# Editing a nanobody against ribosomal protein L7A

A lysine on one of the target's helices offers a positive charge beside an otherwise largely hydrophobic patch. The target is large subunit ribosomal protein L7A from Candidatus Fimimonas, possibly just one domain of it, and the binder is a nanobody. All structures and binding effects here are model predictions, not experimental findings.

Target sequence: MDNNTERTVVGKKQILRFTKANELKRIRIATDADADYVRAIVSVAKAHNVPVETEDTMEQIAHRYGIDVPCGAVGFLK

Starting nanobody: QVQLQESGGGLVQAGGSLRLSCTTSGLTSSINIMSWFRQAPGEEREFVGAIIVTWGITDYADSVKGRFTISRDNAKNTFYLQMNSLKTEDTAVYYCAADTRNRIYPGGDYEYWGQGTQVTVSS

Predicted structure:
């Protein structure tokens, strides 16, 4: 779990909240997240100029950050 | 060398339709997002719409929703902006912009930009 040293928030609610507060430097959305989930996050990220990337699946995100259920997105704190 | 080339601009009467093309060449990676922007003289560049290629998700500015549609032809390395019910306020230079990194929104700074194509809507 080589990314566990970065400070993160996980999940749509947290990511939207921290994006609006300008506390995220980037967001990673799971490659297999559903379209409405992606649309909601990208819309707010765009309004706050927060880059959004897509590299990991929901299971890969969950494994990397020690979450028991599939996770659609992670935000990286400034 | 990566190039984006817009085409299909021109003069059209209000209420008419026009289809713009953005043809890509020289890419070593797949495009993850492609966006259309427009700029009228003396104004700032304005977001028109985007397609997030992985999911086929499109997003549009409120001023063009229901009138403009973005689509893609993978076989021709070409993206389209179909513009229907054109208004005089749609007059502008239209630009395509694209990003090939693992980013689906590059934070306002697109990796590649086209040179623009003029669209003029007469009353």

Residues are numbered sequentially along each chain, without an antibody numbering scheme. The lysine is target K46, which forms a salt bridge with binder D59. The binder's CDR2 loop covers target T31 and the helix face bearing V38 and V42, while CDR3 makes backbone hydrogen bonds with target V52 and T54. Each round edits the baseline, the best design so far.

## Round 1: R103K + I104S

In CDR3, binder R103 grazes target V52 and E53. I104 rests against target V42, V52 and T54 and shares a backbone hydrogen bond with V52. What does R103K + I104S do to the interaction?

It is predicted to loosen it greatly, and the baseline stays. The variant has no reliable placement on the target. Losing hydrophobic bulk at 104 is a plausible cause, but this round cannot separate the edits.

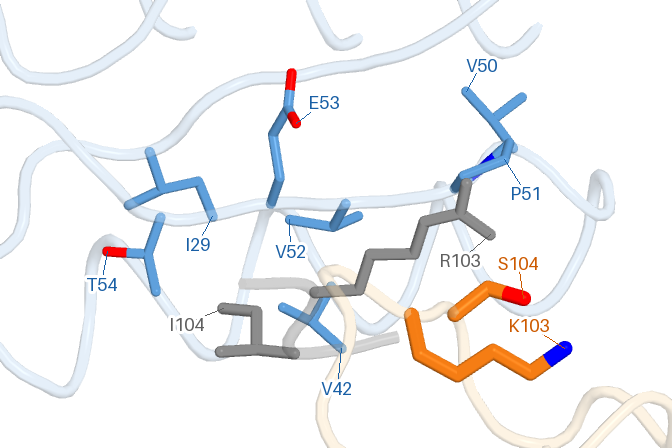
R103K + I104S laid onto the earlier design's pose near target V42, V52, E53 and T54, with old side chains gray, new ones orange and target residues blue. Only one of the repeated predictions is pictured each time, with dashes for its possible hydrogen bonds; a bond that most other predictions lack is treated as absent in the text.

## Round 2: Y105M

Binder Y105, in CDR3, lies against target K46. Does Y105M reduce affinity?

Yes, predicted affinity falls, and the edit is dropped. The model cannot settle on a bound arrangement. Flexible methionine may support the lysine's hydrocarbon stem less well than a rigid ring does.

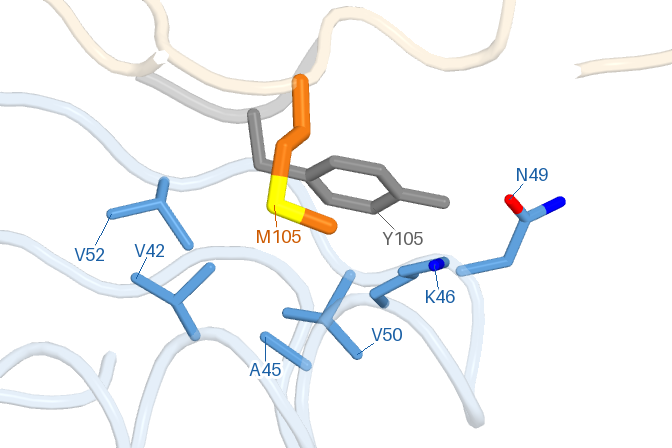
Y105M beside target K46, N49 and V52.

## Round 3: G108N

Binder G108, further along CDR3, has no lasting contact with the target. After G108N, does binding go down?

No, computed binding stays about level, and the baseline is unchanged. N108 makes no lasting contact either, which probably explains the tolerance. Binder Y105 gains contacts with target N49 and V50, to no evident benefit.

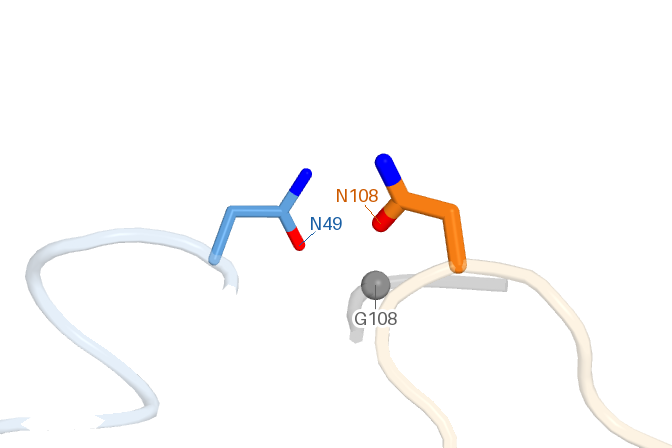
G108N with target N49.

## Round 4: N102G

Binder N102, in CDR3, forms a backbone hydrogen bond with target T54. Does N102G weaken the binder's hold?

No, the modelled hold becomes firmer, and N102G enters the baseline. The hydrogen bond survives, since it needs no side chain. Binder Y105 again reaches target N49 and V50, but those contacts brought no gain in round 3. Glycine's backbone freedom may instead let the loop fit more comfortably.

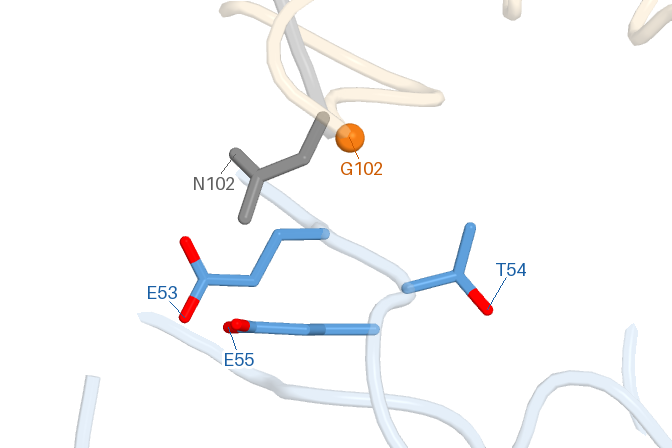
N102G near target E53, T54 and E55.

## Round 5: I104S

Binder I104 now nestles against target V52 and T54, keeping its backbone bond to V52. What does I104S do by itself?

It loosens the predicted interaction severely, so isoleucine stays. No convincing complex emerges. Serine has the same backbone groups, which suggests that the position also needs a nonpolar side chain large enough to cover the surface around target V52.

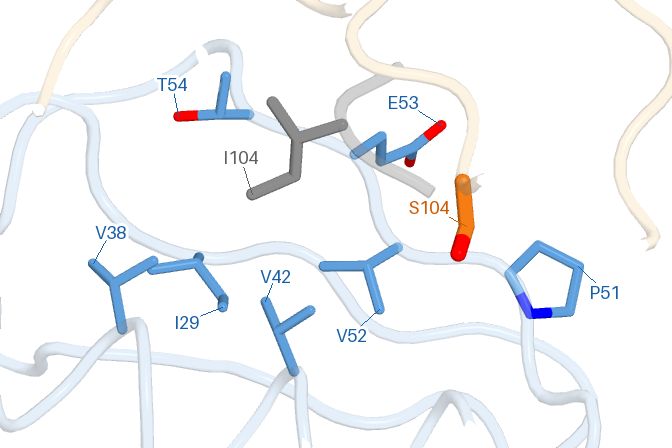
I104S laid onto the earlier design's pose, among target V42, V52 and T54.

## Round 6: D59E + I104T

Binder D59, in CDR2, pairs with target K46, while I104 contacts target V52 and T54. Does D59E + I104T reduce affinity?

Yes, predicted affinity drops sharply, and neither edit is kept. The binder's position becomes uncertain. Threonine is smaller and more polar than isoleucine, echoing round 5, and the longer glutamate could misalign the salt bridge. Either or both may be responsible.

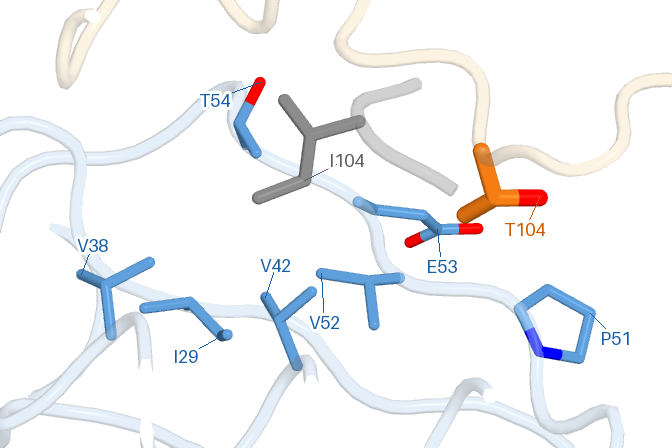
The I104T edit near target V42, V52 and T54.

## Round 7: R103K

Binder R103 only brushes target V52 and E53. With R103K alone, does binding go down?

Yes, computed binding falls steeply, and arginine stays. K103 still skims V52, but no longer E53. Binder Y105 loses its contact with target V50 and a backbone bond to V52, and framework F47 leaves target K46, although W55 gains target I29. The charge is unchanged, so arginine's broad guanidinium group may help shape the loop. Its own slight contacts hardly explain the loss.

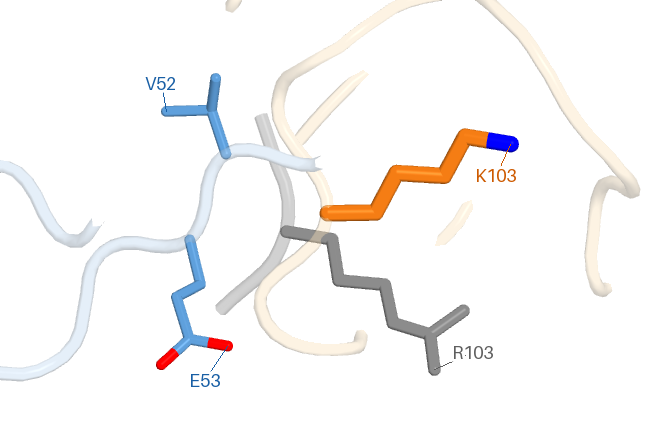
R103K beside target V52 and E53.

## Round 8: I33L + I104L

Binder I33, in CDR1, makes no persistent target contact, and I104 sits against target V52 and T54. Does I33L + I104L weaken the hold?

No, the predicted hold is firmer, and both edits join the baseline. L104 keeps the earlier contacts and adds target E53, while L33 stays off the target. Binder W55 and P106 gain target I29 and P51 respectively, as F47 loses K46 and I57 loses A35. Leucine preserves hydrophobic bulk at 104 and may fit better, though L33 could contribute indirectly.

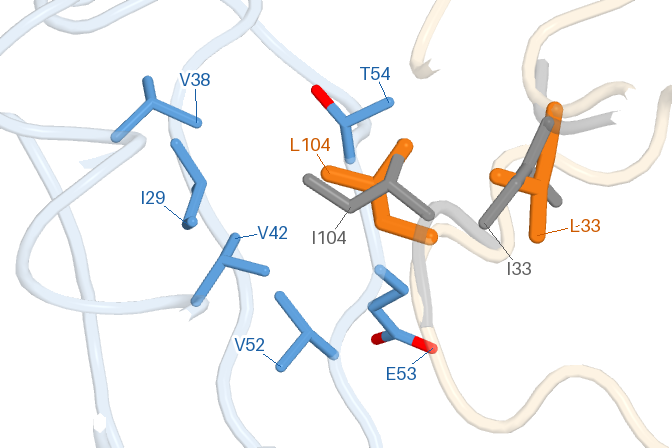
I33L + I104L, with target V42, V52, E53 and T54.

## Round 9: G102K

Binder G102 meets target T54 through a backbone hydrogen bond. What does G102K do to the interaction?

It loosens it in the model, so glycine remains. K102 keeps the bond and reaches target E55, but binder L104 loses target E53, Y105 loses its packing against V52, and P106 loses P51. Both asparagine and lysine trail glycine, suggesting that a side chain here disturbs how CDR3 lies.

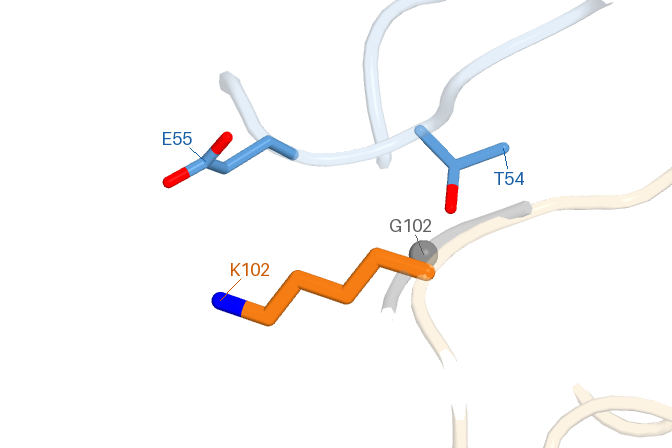
G102K beside target T54 and E55.

## Round 10: N32G + T54V

Binder N32, in CDR1, lightly touches target T54. The binder's own T54, in CDR2, lightly touches target T31. Does N32G + T54V reduce affinity?

Yes, predicted affinity is far lower, and the pair is discarded. The model finds no dependable docking. Both edits remove polar groups that might support the loops, but such faint contacts do not explain the result or single out either edit.

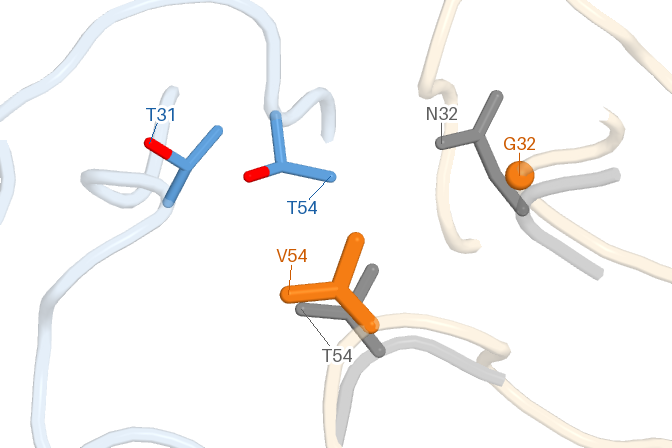
N32G + T54V near target T31 and T54.

## Round 11: M34L + Y105L

Binder M34, in CDR1, has no regular target contact. Y105 now spans target K46, N49, V50 and V52, with a hydrogen bond to N49 and a backbone bond to V52. After M34L + Y105L, does binding go down?

No, computed binding goes up, and both edits are carried forward. L105 touches K46 and V52 without those hydrogen bonds. Binder L104 gains target V42, while P106 loses P51. Compact, branched leucine may seat the loop against the helix better than tyrosine or methionine. L34 remains off the target, but an internal contribution cannot be excluded.

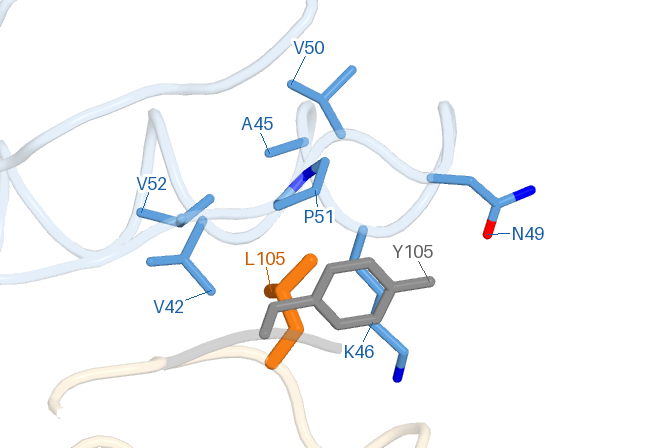
The Y105L edit near target V42, K46, N49 and V52.

## Round 12: T54R

Binder T54 makes only glancing contact with target T31. Does T54R weaken the hold?

No, the modelled hold strengthens, and T54R joins the baseline. R54 lies firmly against T31, although binder W55 loses target I29. No new salt bridge appears, so arginine's reach is a likelier explanation than its charge.

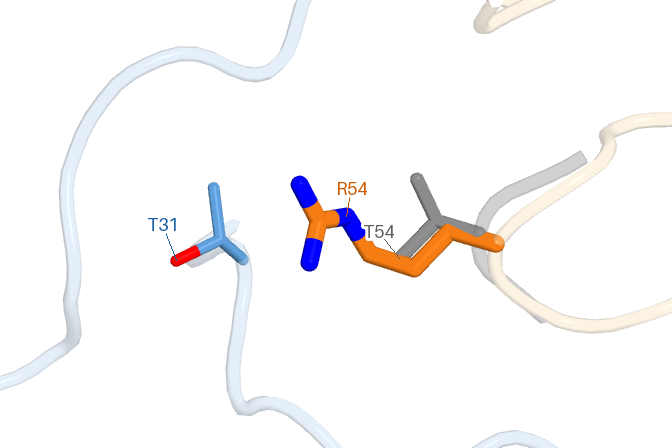
Binder T54R beside target T31.

## Round 13: D59Y + L104Y

Binder D59 both touches target K46 and pairs with its charge. L104 covers target V42, V52 and T54. What does D59Y + L104Y do to the interaction?

It is predicted to loosen it considerably, and the baseline stands. Y59 touches K46 but cannot form the salt bridge. Y104 keeps the backbone bond to V52 but loses V42. Binder L105 comes away from target K46 and V52, while R103 gains E53. The missing charge and an oversized ring at 104 are both plausible causes.

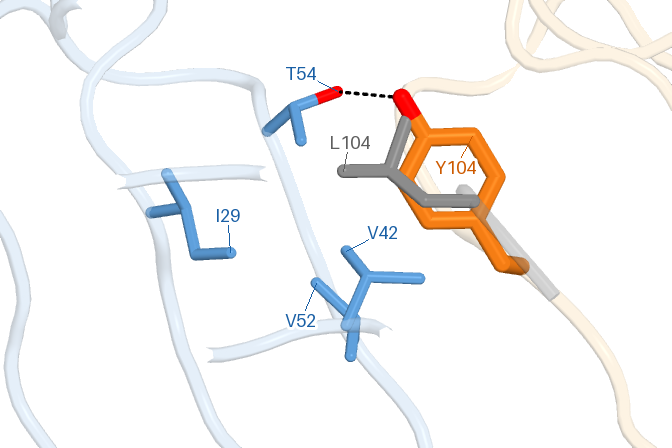
The L104Y edit among target V42, V52 and T54.

## Round 14: W55I

Binder W55, in CDR2, lies across target T31, A35, V38 and T54 and hydrogen-bonds to the backbone of A33. Does W55I reduce affinity?

Yes, predicted affinity falls drastically, and tryptophan stays. The variant has no well-defined position on the target. Isoleucine lacks both the broad ring and its hydrogen-bond donor, so hydrophobic character alone seems insufficient.

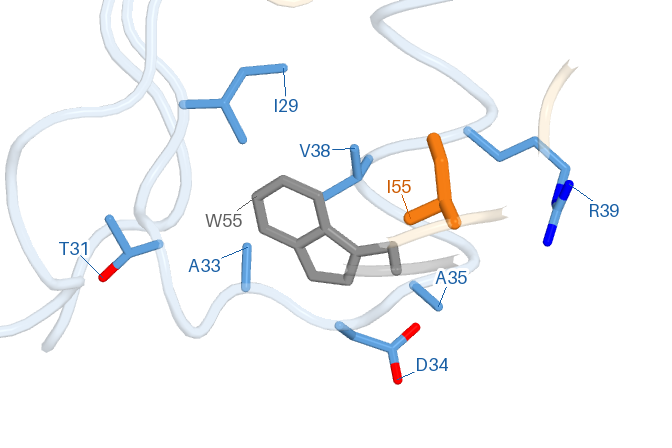
W55I near target T31, A33, A35 and V38.

## Round 15: I57L + L105W

Binder I57, in CDR2, contacts target V38 and R39, and L105 contacts target A45, K46 and V52. After I57L + L105W, does binding go down?

Yes, computed binding goes far down, and both edits are dropped. L57 keeps the same partners. W105 retains K46 but trades A45 and V52 for N49 and P51, while binder L104 gains target E53. The large ring may fit poorly between helix and loop, though I57L could share the blame.

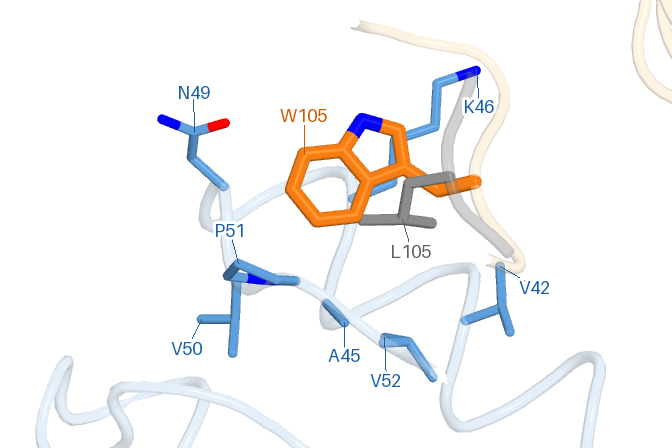
The L105W edit near target A45, K46, N49, P51 and V52.

## Round 16: W55Y

Binder W55 spans target T31, A35, V38 and T54 and bonds to the A33 backbone. Does W55Y weaken the hold?

Yes, the predicted hold is much weaker, so the baseline stays. Y55 touches T31 and V38 and hydrogen-bonds to target T54 and the A30 backbone, and binder L104 gains target I29. However, the A35 contact and A33 bond vanish. Tryptophan's particular shape and donor position appear to matter more than added hydrogen bonds.

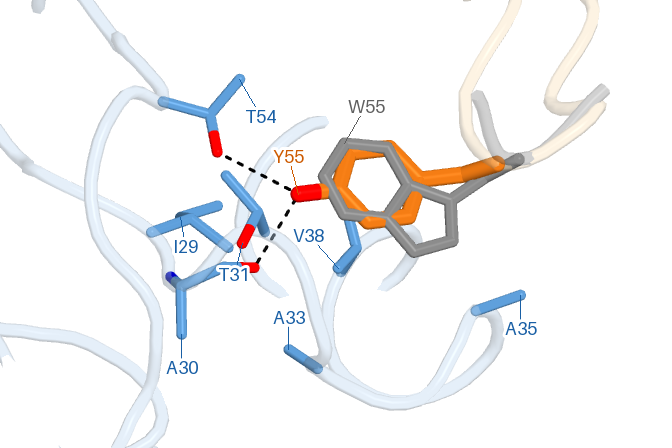
W55Y among target A30, T31, A33, V38 and T54.

## Round 17: W55Y + L104M

Binder W55 occupies the patch around target T31, A33 and V38, and L104 covers target V42, V52 and T54. What does W55Y + L104M do to the interaction?

It loosens the modelled interaction greatly, and neither edit is kept. Y55 again bonds to A30 in place of A33. M104 keeps its backbone bond to V52 and gains target I29 and E53, but loses V42. W55Y alone already causes a large predicted loss, so methionine evidently fails to rescue it, and its own effect remains unclear.

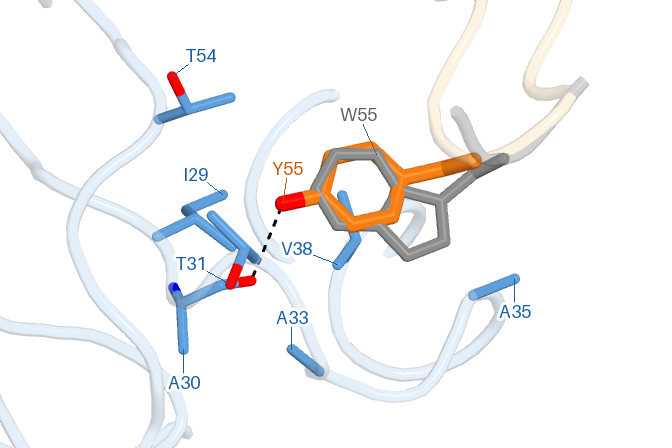
The W55Y edit near target A30, T31, A33 and V38.

## The resulting design

The best design carries I33L + M34L + T54R + N102G + I104L + Y105L. It is predicted to bind far better than the start, and its interface is modelled with confidence.

Final nanobody: QVQLQESGGGLVQAGGSLRLSCTTSGLTSSINLLSWFRQAPGEEREFVGAIIVRWGITDYADSVKGRFTISRDNAKNTFYLQMNSLKTEDTAVYYCAADTRGRLLPGGDYEYWGQGTQVTVSS

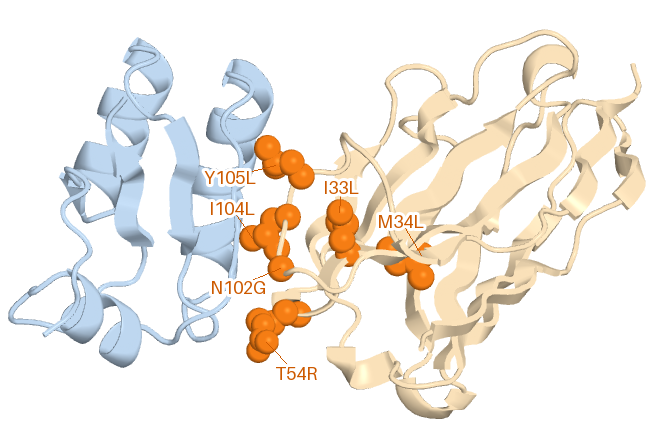
The whole final complex, with the target pale blue, the binder pale orange and side chains that differ from the start as orange spheres.

## What this target wants from a binder

In CDR2, the predictions favor tryptophan at 55, covering target T31, A35 and V38 and bonding to the A33 backbone, with arginine at 54 reaching T31. Binder I52 and I57 supply aliphatic contacts to the helix, and D59 pairs with target K46, though none of these three is tested alone.

In CDR3, they favor backbone hydrogen bonds to target T54 and V52, made by glycine at 102 and a medium-sized hydrophobic residue at 104, with arginine kept between them. Leucines at 104 and 105 cover target V42, A45, K46 and V52, although each arrives alongside a CDR1 leucine that may share the credit.

The predictions argue against isoleucine or tyrosine at 55, lysine at 102 or 103, serine at 104 and methionine at 105. Threonine or tyrosine at 104, tryptophan at 105 and replacements for D59 are suspect, but only from paired edits. Extra contacts alone do not reliably improve predicted binding.